Interviewer: How does the starting antibody Fv sit on its target, orotate phosphoribosyltransferase from Streptomyces avermitilis?

The target: MDDVRGALLQQIKDKAVVHGKVTLSSGLEADYYVDLRRITLDGEAAPLVGQVLLDLTADLDFDAVGGLTMGADPVAAAMLHAAAARGRRLDAFVVRKAAKAHGLQRRVEGPEIKGRRVLVVEDTSTTGGSPLTAVEAVREAGAEVVGVATIVDRATGAAEKIEAGAGVPYRFAYDKDELGLD

The starting design: VH: EVQLVESGGGLVQPGRSLRLSCTASGFTLRFSSISWVRQAPGKGLEWVAEIEGYFKGYHTEYAESVKGRFTISRDDSKSIVYLQMNSLRTEDTALYYCTRLPNDDVGPFPPGDQYMSVWGKGTTVTVSS VL: DIQMTQSPSSVSASVGDRVTITCRASQSVVDELNWYQQKPGKAPKLLIYAADKLESGVPSRFSGSGSGTDFTLTISSLQPEDFASYFCQQTMWAPYTFGGGTKVEME

Structure prediction before any mutation:
């Protein structure tokens, strides 16, 4: 599967890195940013995302995958479709940031996850807060979280926050050094 | 320097409308989520609304007390966030702050950006007959 | 909505005192909890984010602790400039609710 991993890496470099001046929230300047939706919603790259993340998590036992909308949704769908191509049933779910005011106050949408083992995903690391929100919602729904996985780790300290805060392994397919970014 | 500056407050009658502006400078607004927080005279802080940045899909959320009456929006090309306040009530009287809460930058590295809080000085809205 | 119950609502203290303020969330917010200081006529100022992380430029006499539903702000030795109101805020689930505030005043 290194061929698939190498192909996805090239797709990320070609499509997800956006060049141009950006003033960061600190006031510091950068010459680029990374927008992974340019590959997770891309008809060529999205199937590769599913395959790479299934391989990345092959040693984890889960039958559902999802995370905080909207970054996680195409990642979870890609994994679902790649799993089906391998003859494996894998459901996807969506975690909402805010509960709706109605008879059932659900933060998790999609197939029922109660009593199941699930993987939480995101397209890129943040500080780790978004995945922790998703982990909390999933645990409140009665599921066991077996891990957190991202496509790109941005070297934000996400691994420490997620592993300490959720007590589960954190995995990522690529780091910023592999993208050749400063 | 990183700043948020509110404007557009004033005295209005109940049932009328007012639009607040929050002008950002010193950072690229497009990637940030911005909230409005209000404080009635002598009272505590109340979160009102948020509009998320580019990477989070520009989603909006509202406090129940303002849902259906207030609309948050952004014009990233002008570095401005707006709060359109319709059907104003006397209980909407407050000092309105715009703020970038901690933990918001999903753009390029470095990681330290994600914990920088920014608050404006606020703009006063008075709803009275 | 997550209710944030902050106590006490006020405390009278002297310079040098240890002051402890608590904040309880109606459901878990893990560590997505901020503490702010507000002086009269001024915007809130962030002190602590992520439950226990000190904001740049904030004196080390301020500390935060807790996770899940119960959180504490501690001022180890109160200084004259610390007489102010203090607010907690959760940012895990919208709406991002604030506690009711604690006024720390000179006795």
């Amino acid at each position: 599967m290194d061929d698939v991993r190498g192909a996805l890496l090239q797709q990320i470099k070609d499509k997800a890195v956006v060049h141009g001046k950006v003033t960061l929230s600190s006031g510091l300047e950068a010459d680029y940013y990374v927008d992974l939706r340019r590959i997770t919603l891309d008809g060529e790259a999205a199937p590769l995302v599913g395959q790479v993340l299934l391989d990345l998590t092959a040693d984890l036992d889960f039958d559902a995958v999802g995370g905080l909308t909207m970054g996680a949704d195409p990642v979870a769908a890609a994994m679902l479709h790649a799993a089906a191509a391998r003859g494996r049933r894998l459901d996807a779910f969506v975690v909402r940031k805010a509960a709706k005011a109605h008879g059932l106050q659900r933060r998790v949408e999609g197939p029922e996850i109660k009593g199941r083992r699930v993987l939480v995903v995101e397209d890129t690391s943040t500080t780790g807060g978004s995945p922790l929100t998703a982990v909390e919602a999933v645990r409140e729904a009665g599921a066991e979280v077996v891990g957190v996985a991202t496509i790109v780790d941005r070297a934000t300290g996400a691994a420490e926050k997620i592993e300490a805060g959720a007590g589960v392994p954190y995995r990522f397919a690529y780091d910023k050094d592999e993208l050749g970014l400063d | 320097e990183v700043q948020l500056v509110e404007s557009g407050g004033g005295l209005v009658q109940p049932g009328r409308s007012l639009r607040l502006s929050c002008t950002a400078s010193g950072f690229t607004l497009r990637f940030s989520s911005i909230s409005w927080v209000r404080q009635a005279p002598g009272k505590g802080l109340e979160w009102v609304a948020e509009i998320e940045g580019y990477f989070k899909g520009y989603h909006t959320e509202y406090a129940e007390s303002v849902k259906g009456r207030f609309t948050i929006s952004r014009d990233d090309s002008k570095s401005i966030v707006y709060l359109q306040m319709n059907s104003l009530r006397t209980e909407d009287t407050a000092l309105y702050y715009c703020t970038r809460l901690p933990n918001d930058d999903v753009g390029p590295f470095p990681p330290g950006d994600q914990y920088m809080s920014v608050w404006g000085k606020g703009t006063t809205v008075t709803v009275s007959s | 909505d997550i209710q944030m119950t902050q106590s006490p609502s006020s405390v009278s203290a002297s310079v040098g005192d240890r002051v402890t303020i608590t904040c309880r969330a109606s459901q878990s917010v893990v560590d997505e909890l901020n503490w702010y200081q507000q002086k009269p006529g001024k915007a809130p100022k962030l002190l602590i984010y992520a439950a226990d992380k000190l904001e740049s430029g904030v004196p080390s006499r301020f500390s935060g602790s807790g996770s899940g539903t119960d959180f504490t702000l501690t001022i180890s030795s109160l200084q004259p400039e610390d007489f102010a109101s203090y607010f907690c805020q959760q940012t895990m689930w919208a709406p991002y609710t604030f506690g009711g505030g604690t006024k720390v005043e000179m006795e």

Designer: Its heavy loops cover target Val22 to Ser26, Tyr33 to Arg37, Thr127 and Arg154, while the light loops meet target Lys97 and the helix bearing Glu136. Structures and binding outcomes alike are computed here, not measured. Numbering is sequential along each chain; antibody residues are marked heavy or light, and all others belong to the target.

Interviewer: What does heavy F109N do in the first round?

Designer: It ranks about level with the start, which stays the incumbent. Packing against Arg154 and Lys176 gives way to contact with Leu24 and a hydrogen bond to Tyr32, apparently an even trade.

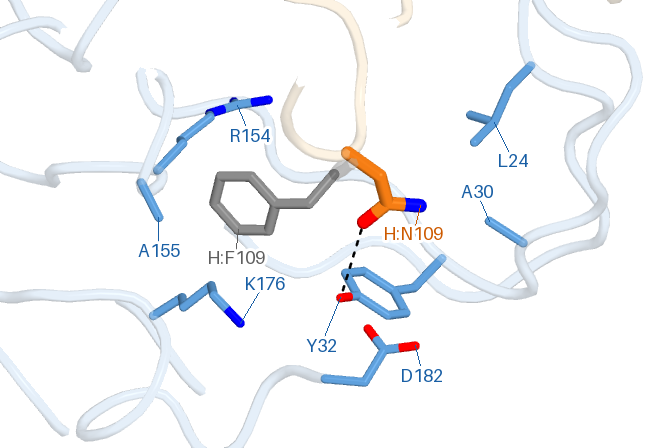
Heavy F109N near Leu24, Tyr32 and Arg154, with the old side chain gray, the new one orange and target residues blue. Throughout, dashed lines are the polar contacts of just the one model drawn; a bond that most other predictions lack is treated as absent in the text.

Interviewer: And light S28R?

Designer: It is predicted to strengthen binding and becomes the incumbent. Serine in this CDR-L1 position only grazes Glu136. The longer, positive arginine forms a salt bridge with it, which probably explains the gain.

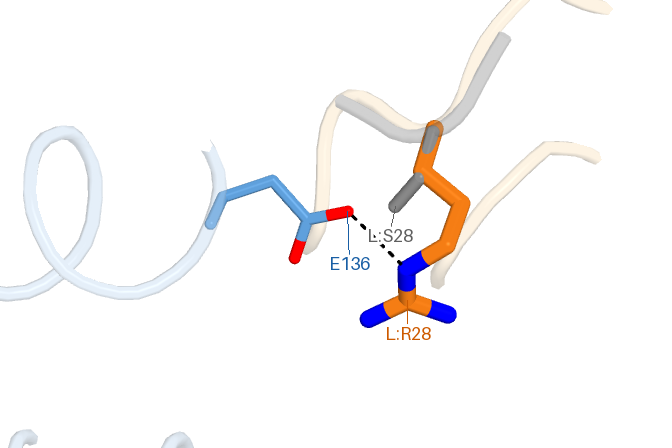
Light S28R beside Glu136.

Interviewer: What about heavy Y54N and R100Q with light M92Y?

Designer: That scores below the incumbent. Heavy Asn54 gives up the tyrosine's grip on Asp35, heavy Gln100 still bonds to Ser25, and light Tyr92 swaps Glu136 for Arg107. Lost packing may matter, but no substitution can be singled out.

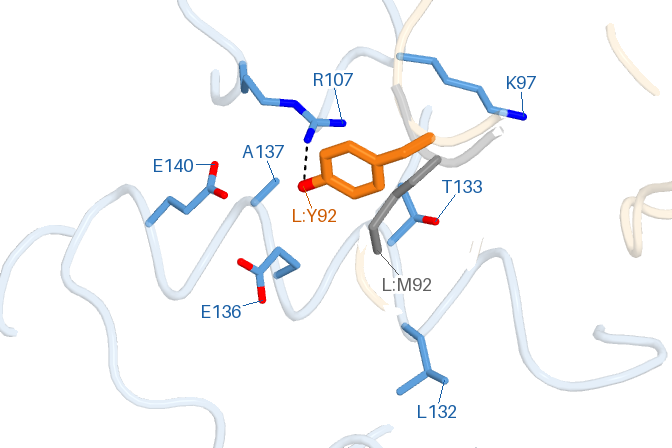
Light M92Y near Arg107, Thr133 and Glu136.

Interviewer: Heavy F27M, F31V and Q114L?

Designer: The trio is expected to be a weaker binder. Heavy Met27 retains Ser25, and heavy Leu114 picks up Thr127 and Thr156, but the small heavy Val31 no longer reaches Tyr33. Losing that aromatic contact is one plausible cost.

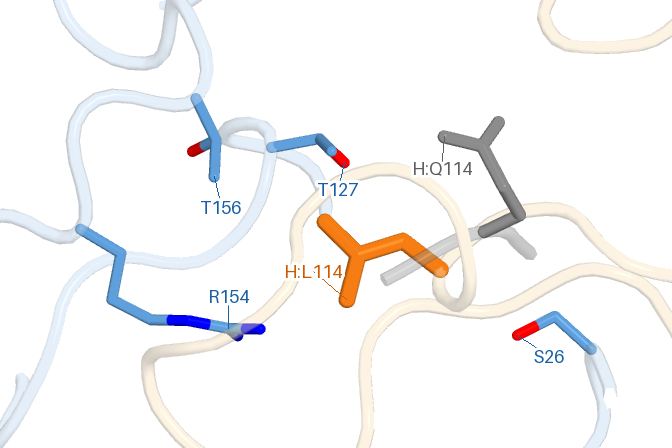
Heavy Q114L near Thr127 and Thr156.

Interviewer: How does heavy P108I fare?

Designer: Predicted binding is essentially unchanged, so it is not kept. The CDR-H3 proline rests on Leu24 and bonds through its backbone to Arg154. Isoleucine instead pairs backbones with Val34 and nestles against Val34, Thr124, Val152 and Arg154, without evident benefit.

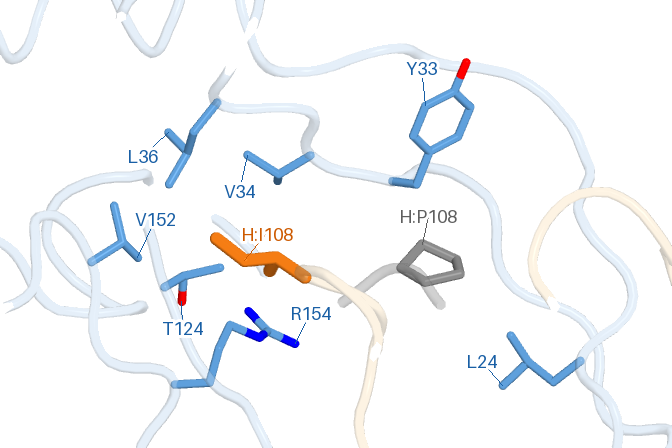
Heavy P108I among Val34, Thr124, Val152 and Arg154.

Interviewer: Heavy F55K and Q114F with light W93Q?

Designer: This ranks far worse. It removes the rings of heavy Phe55, which lies on Tyr33 and Asp35, and light Trp93, which spans Lys97, Arg107 and the Glu136 helix. The variant cannot be placed reliably, so its contacts offer no explanation.

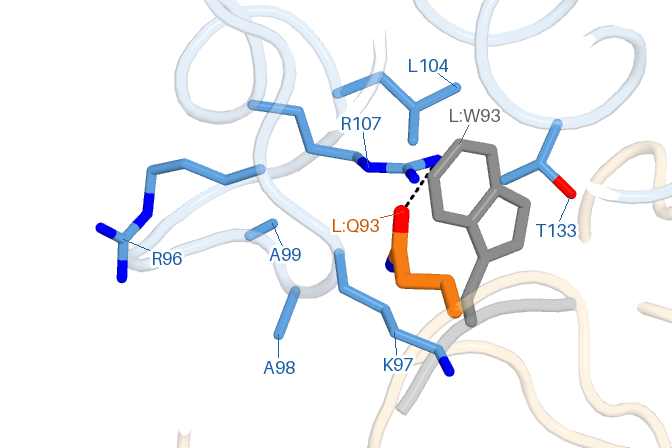
Light W93Q near Lys97, Arg107 and Thr133.

Interviewer: Heavy F55S with light R28G and D31Y?

Designer: Together they are predicted to weaken binding. Light Tyr31 gains packing around Lys161, but heavy Ser55 leaves Tyr33 and Asp35, and light Gly28 forfeits the Glu136 salt bridge. The second round suggests that last loss contributes.

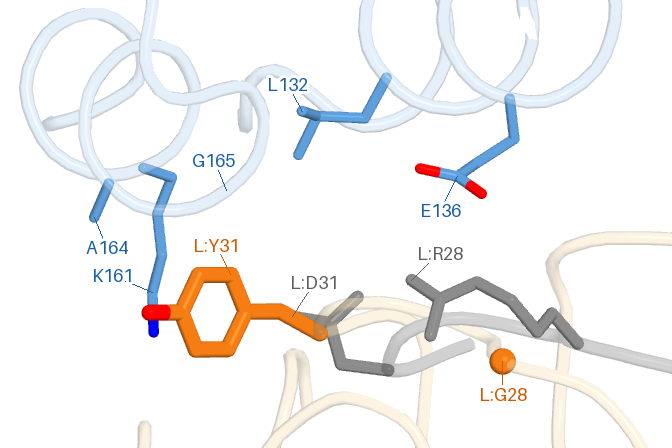
Light D31Y and R28G near Glu136, Lys161 and Gly165.

Interviewer: What happens with heavy G26A?

Designer: It roughly ties, and the incumbent stays. Both glycine and alanine merely brush Thr23 and Leu24, so the added methyl seems to have little to engage.

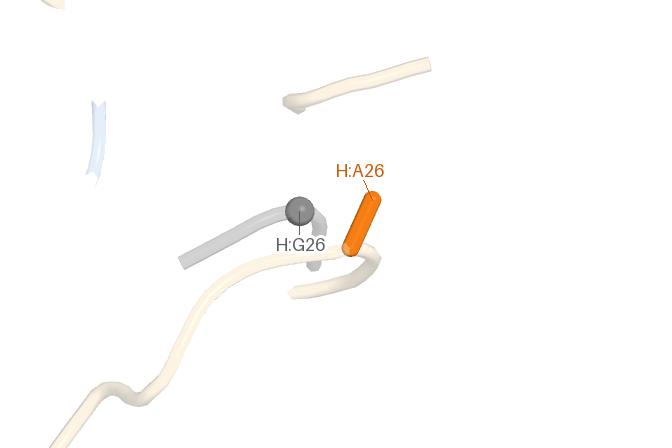
Heavy G26A, with no target residue near enough to draw.

Interviewer: Heavy F109Y and D113G with light W93L?

Designer: They score far below the incumbent, and the antibody shifts. Heavy Gly113 loses the aspartate's hydrogen bonds to Ser25 and Ser26, light Leu93 lets go of the helix, and heavy Tyr109 moves from Val34 and Arg154 toward Leu24 and Leu28. Two anchors may be failing at once.

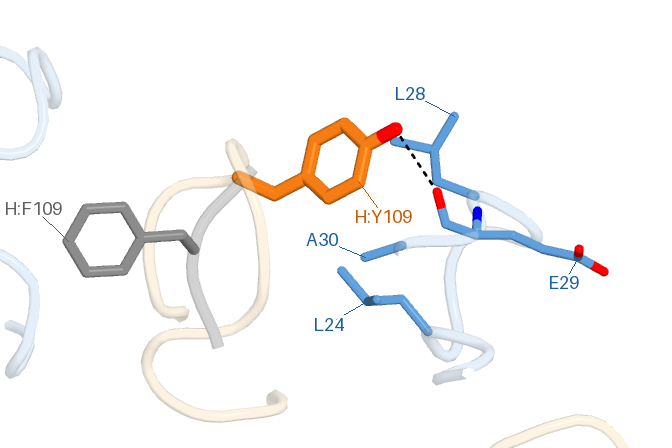
Heavy F109Y near Leu24, Leu28 and Glu29, with the old binder overlaid on the new pose.

Interviewer: And heavy F55Q alone?

Designer: It ranks about the same and is not carried forward. A hydrogen bond to the Val34 backbone replaces packing on Tyr33 and Asp35. This CDR-H2 ring therefore looks replaceable, and its loss need not explain the earlier setbacks.

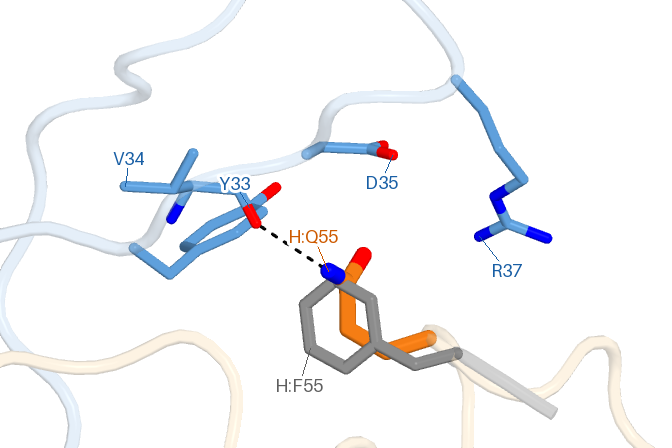
Heavy F55Q beside Tyr33, Val34 and Asp35.

Interviewer: Light W93Y?

Designer: That ranks worse. The CDR-L3 tryptophan touches Lys97, Arg107, Thr133, Glu136 and Ala137, while tyrosine keeps only Arg107 and Thr133. The broader indole appears better suited to bridging loop and helix.

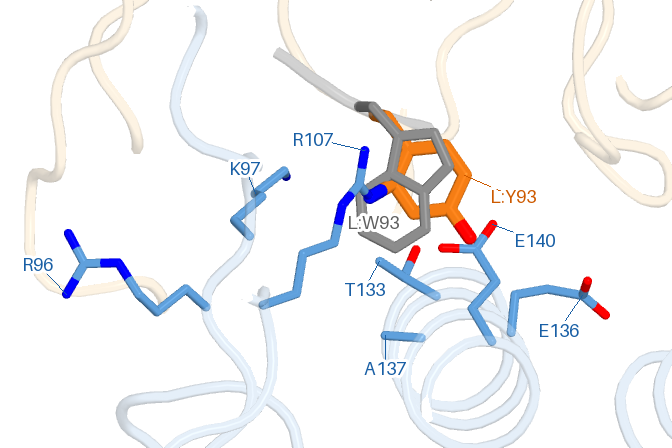
Light W93Y among Lys97, Arg107, Thr133 and Ala137.

Interviewer: Heavy T28L and D104H with light M92E?

Designer: A far weaker binder is expected, and the pose moves. Heavy Asp104 hydrogen-bonds across Ser125 to Ser130, whereas histidine turns toward Ser26. Heavy Leu28 loses the backbone pairing with Thr23, and light Glu92 holds Thr133 but leaves Glu136. Any of these could contribute.

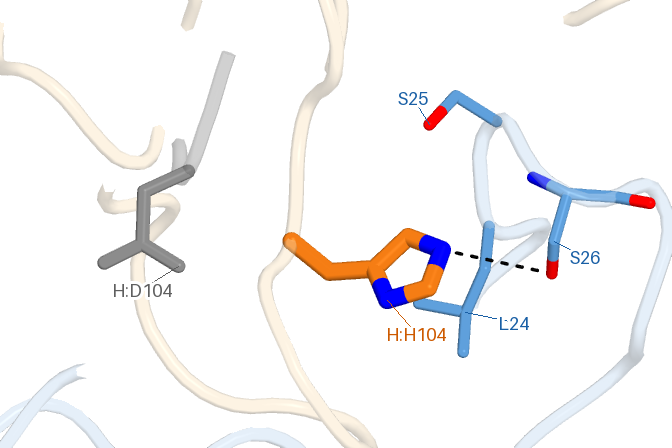
Heavy D104H near Leu24, Ser25 and Ser26, with the old binder overlaid on the new pose.

Interviewer: Heavy D104E and P108I with light V30L?

Designer: This scores above the incumbent and replaces it. Heavy Glu104 largely withdraws from the Ser125 to Ser130 stretch, but heavy Asp105 takes over; the hydroxyls and backbone amides there plausibly favor a carboxylate. Heavy Ile108 packs against Val34, Thr124 and Arg154, and light Leu30 adds hydrophobic contact with Leu132. Heavy P108I is neutral alone, so the gain seems to need at least one of its companions.

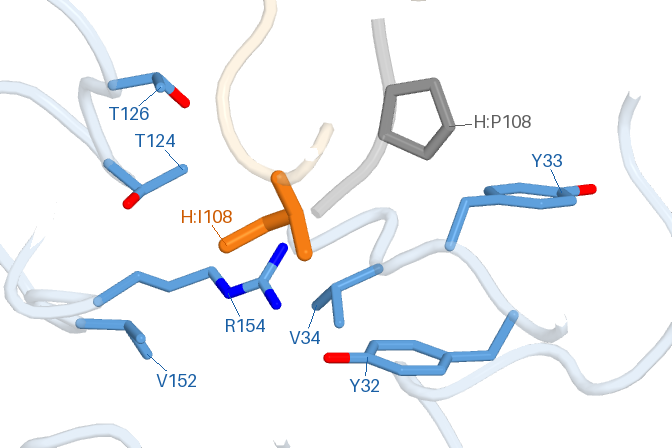
Heavy P108I near Val34, Thr124 and Arg154.

Interviewer: What does light L30Y do from there?

Designer: It is predicted to weaken binding. Leucine lies against Leu132 and Glu136; tyrosine keeps Leu132, reaches Gly165 and hydrogen-bonds to Glu136. Those contacts do not explain the decline.

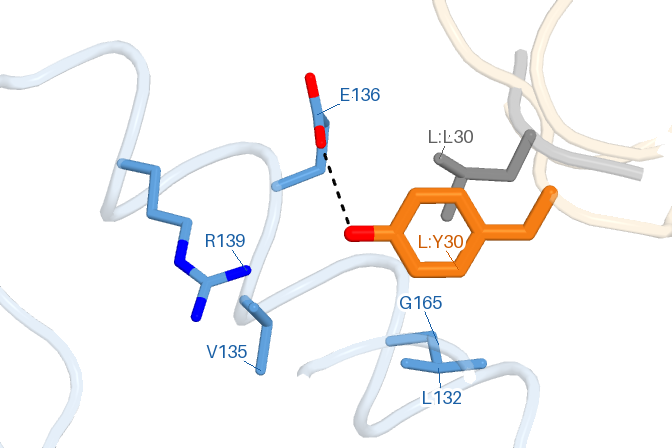
Light L30Y near Leu132, Glu136 and Gly165.

Interviewer: Heavy D105S and G107S with light L30P?

Designer: The combination ranks far worse. Heavy Ser105 loses the network around Ser125 to Ser130, which heavy Glu104 only partly recovers. Heavy Ser107 switches from Thr126 to Val34, and light Pro30 drops Leu132. The missing carboxylate is a likely contributor, though it is not isolated.

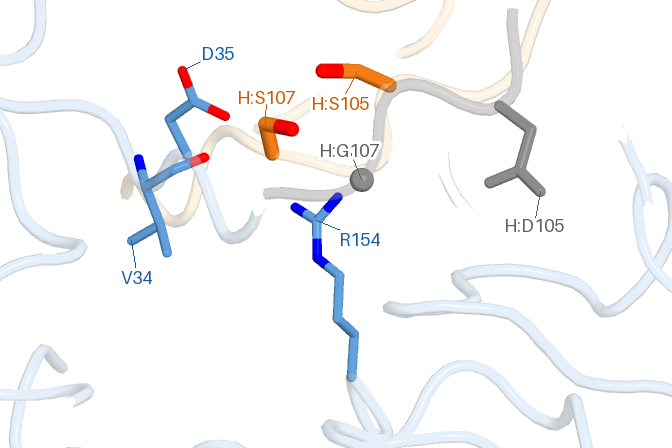
Heavy D105S and G107S near Val34, Asp35 and Arg154, with the old binder overlaid on the new pose.

Interviewer: Heavy F27S and Y54I with light Q27Y?

Designer: Predicted binding falls sharply. Heavy Ser27 trades ring packing on Thr23 and Ser25 for bonds to the target backbone, and heavy Thr28 loses its backbone pairing with Thr23. Heavy Ile54 leaves Tyr33 and Asp35, while light Tyr27 exchanges an Arg107 hydrogen bond for contact with Glu140. Their effects cannot be separated.

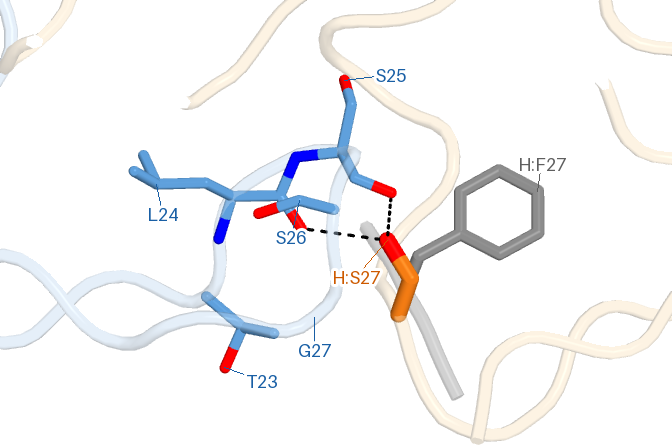
Heavy F27S beside Thr23, Leu24 and Ser25.

Interviewer: Which design is best overall?

Designer: The incumbent, carrying heavy D104E and P108I with light S28R and V30L. It ranks far better than the start, and its interface is confidently predicted.

Its sequence: VH: EVQLVESGGGLVQPGRSLRLSCTASGFTLRFSSISWVRQAPGKGLEWVAEIEGYFKGYHTEYAESVKGRFTISRDDSKSIVYLQMNSLRTEDTALYYCTRLPNEDVGIFPPGDQYMSVWGKGTTVTVSS VL: DIQMTQSPSSVSASVGDRVTITCRASQRVLDELNWYQQKPGKAPKLLIYAADKLESGVPSRFSGSGSGTDFTLTISSLQPEDFASYFCQQTMWAPYTFGGGTKVEME

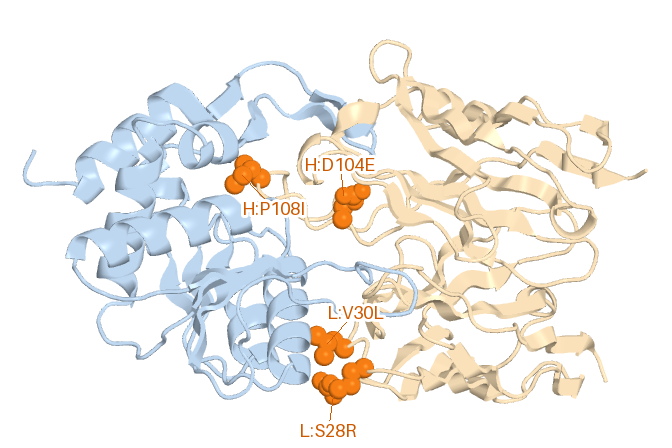
The final complex, with the target pale blue, the binder pale orange and side chains that differ from the start as orange spheres.

Interviewer: So what does this target want from a binder?

Designer: The predictions most clearly favor light Arg28 opposite Glu136, the broad ring of light Trp93 between Lys97 and the helix, and leucine over tyrosine at light position 30, beside Leu132.

Less certainly, because the evidence comes from combined substitutions, they favor a CDR-H3 aspartate facing Ser125 to Ser130, here heavy Asp105, and heavy Asp113 at Ser25 and Ser26. The same caution covers keeping heavy Thr28 paired with Thr23 and aromatics at heavy positions 27, 31 and 54.

Heavy positions 26, 55, 108 and 109 each tolerate a lone substitution. The predictions argue against shrinking light Trp93, removing those aspartates without a replacement, or assuming that extra contacts make a better design.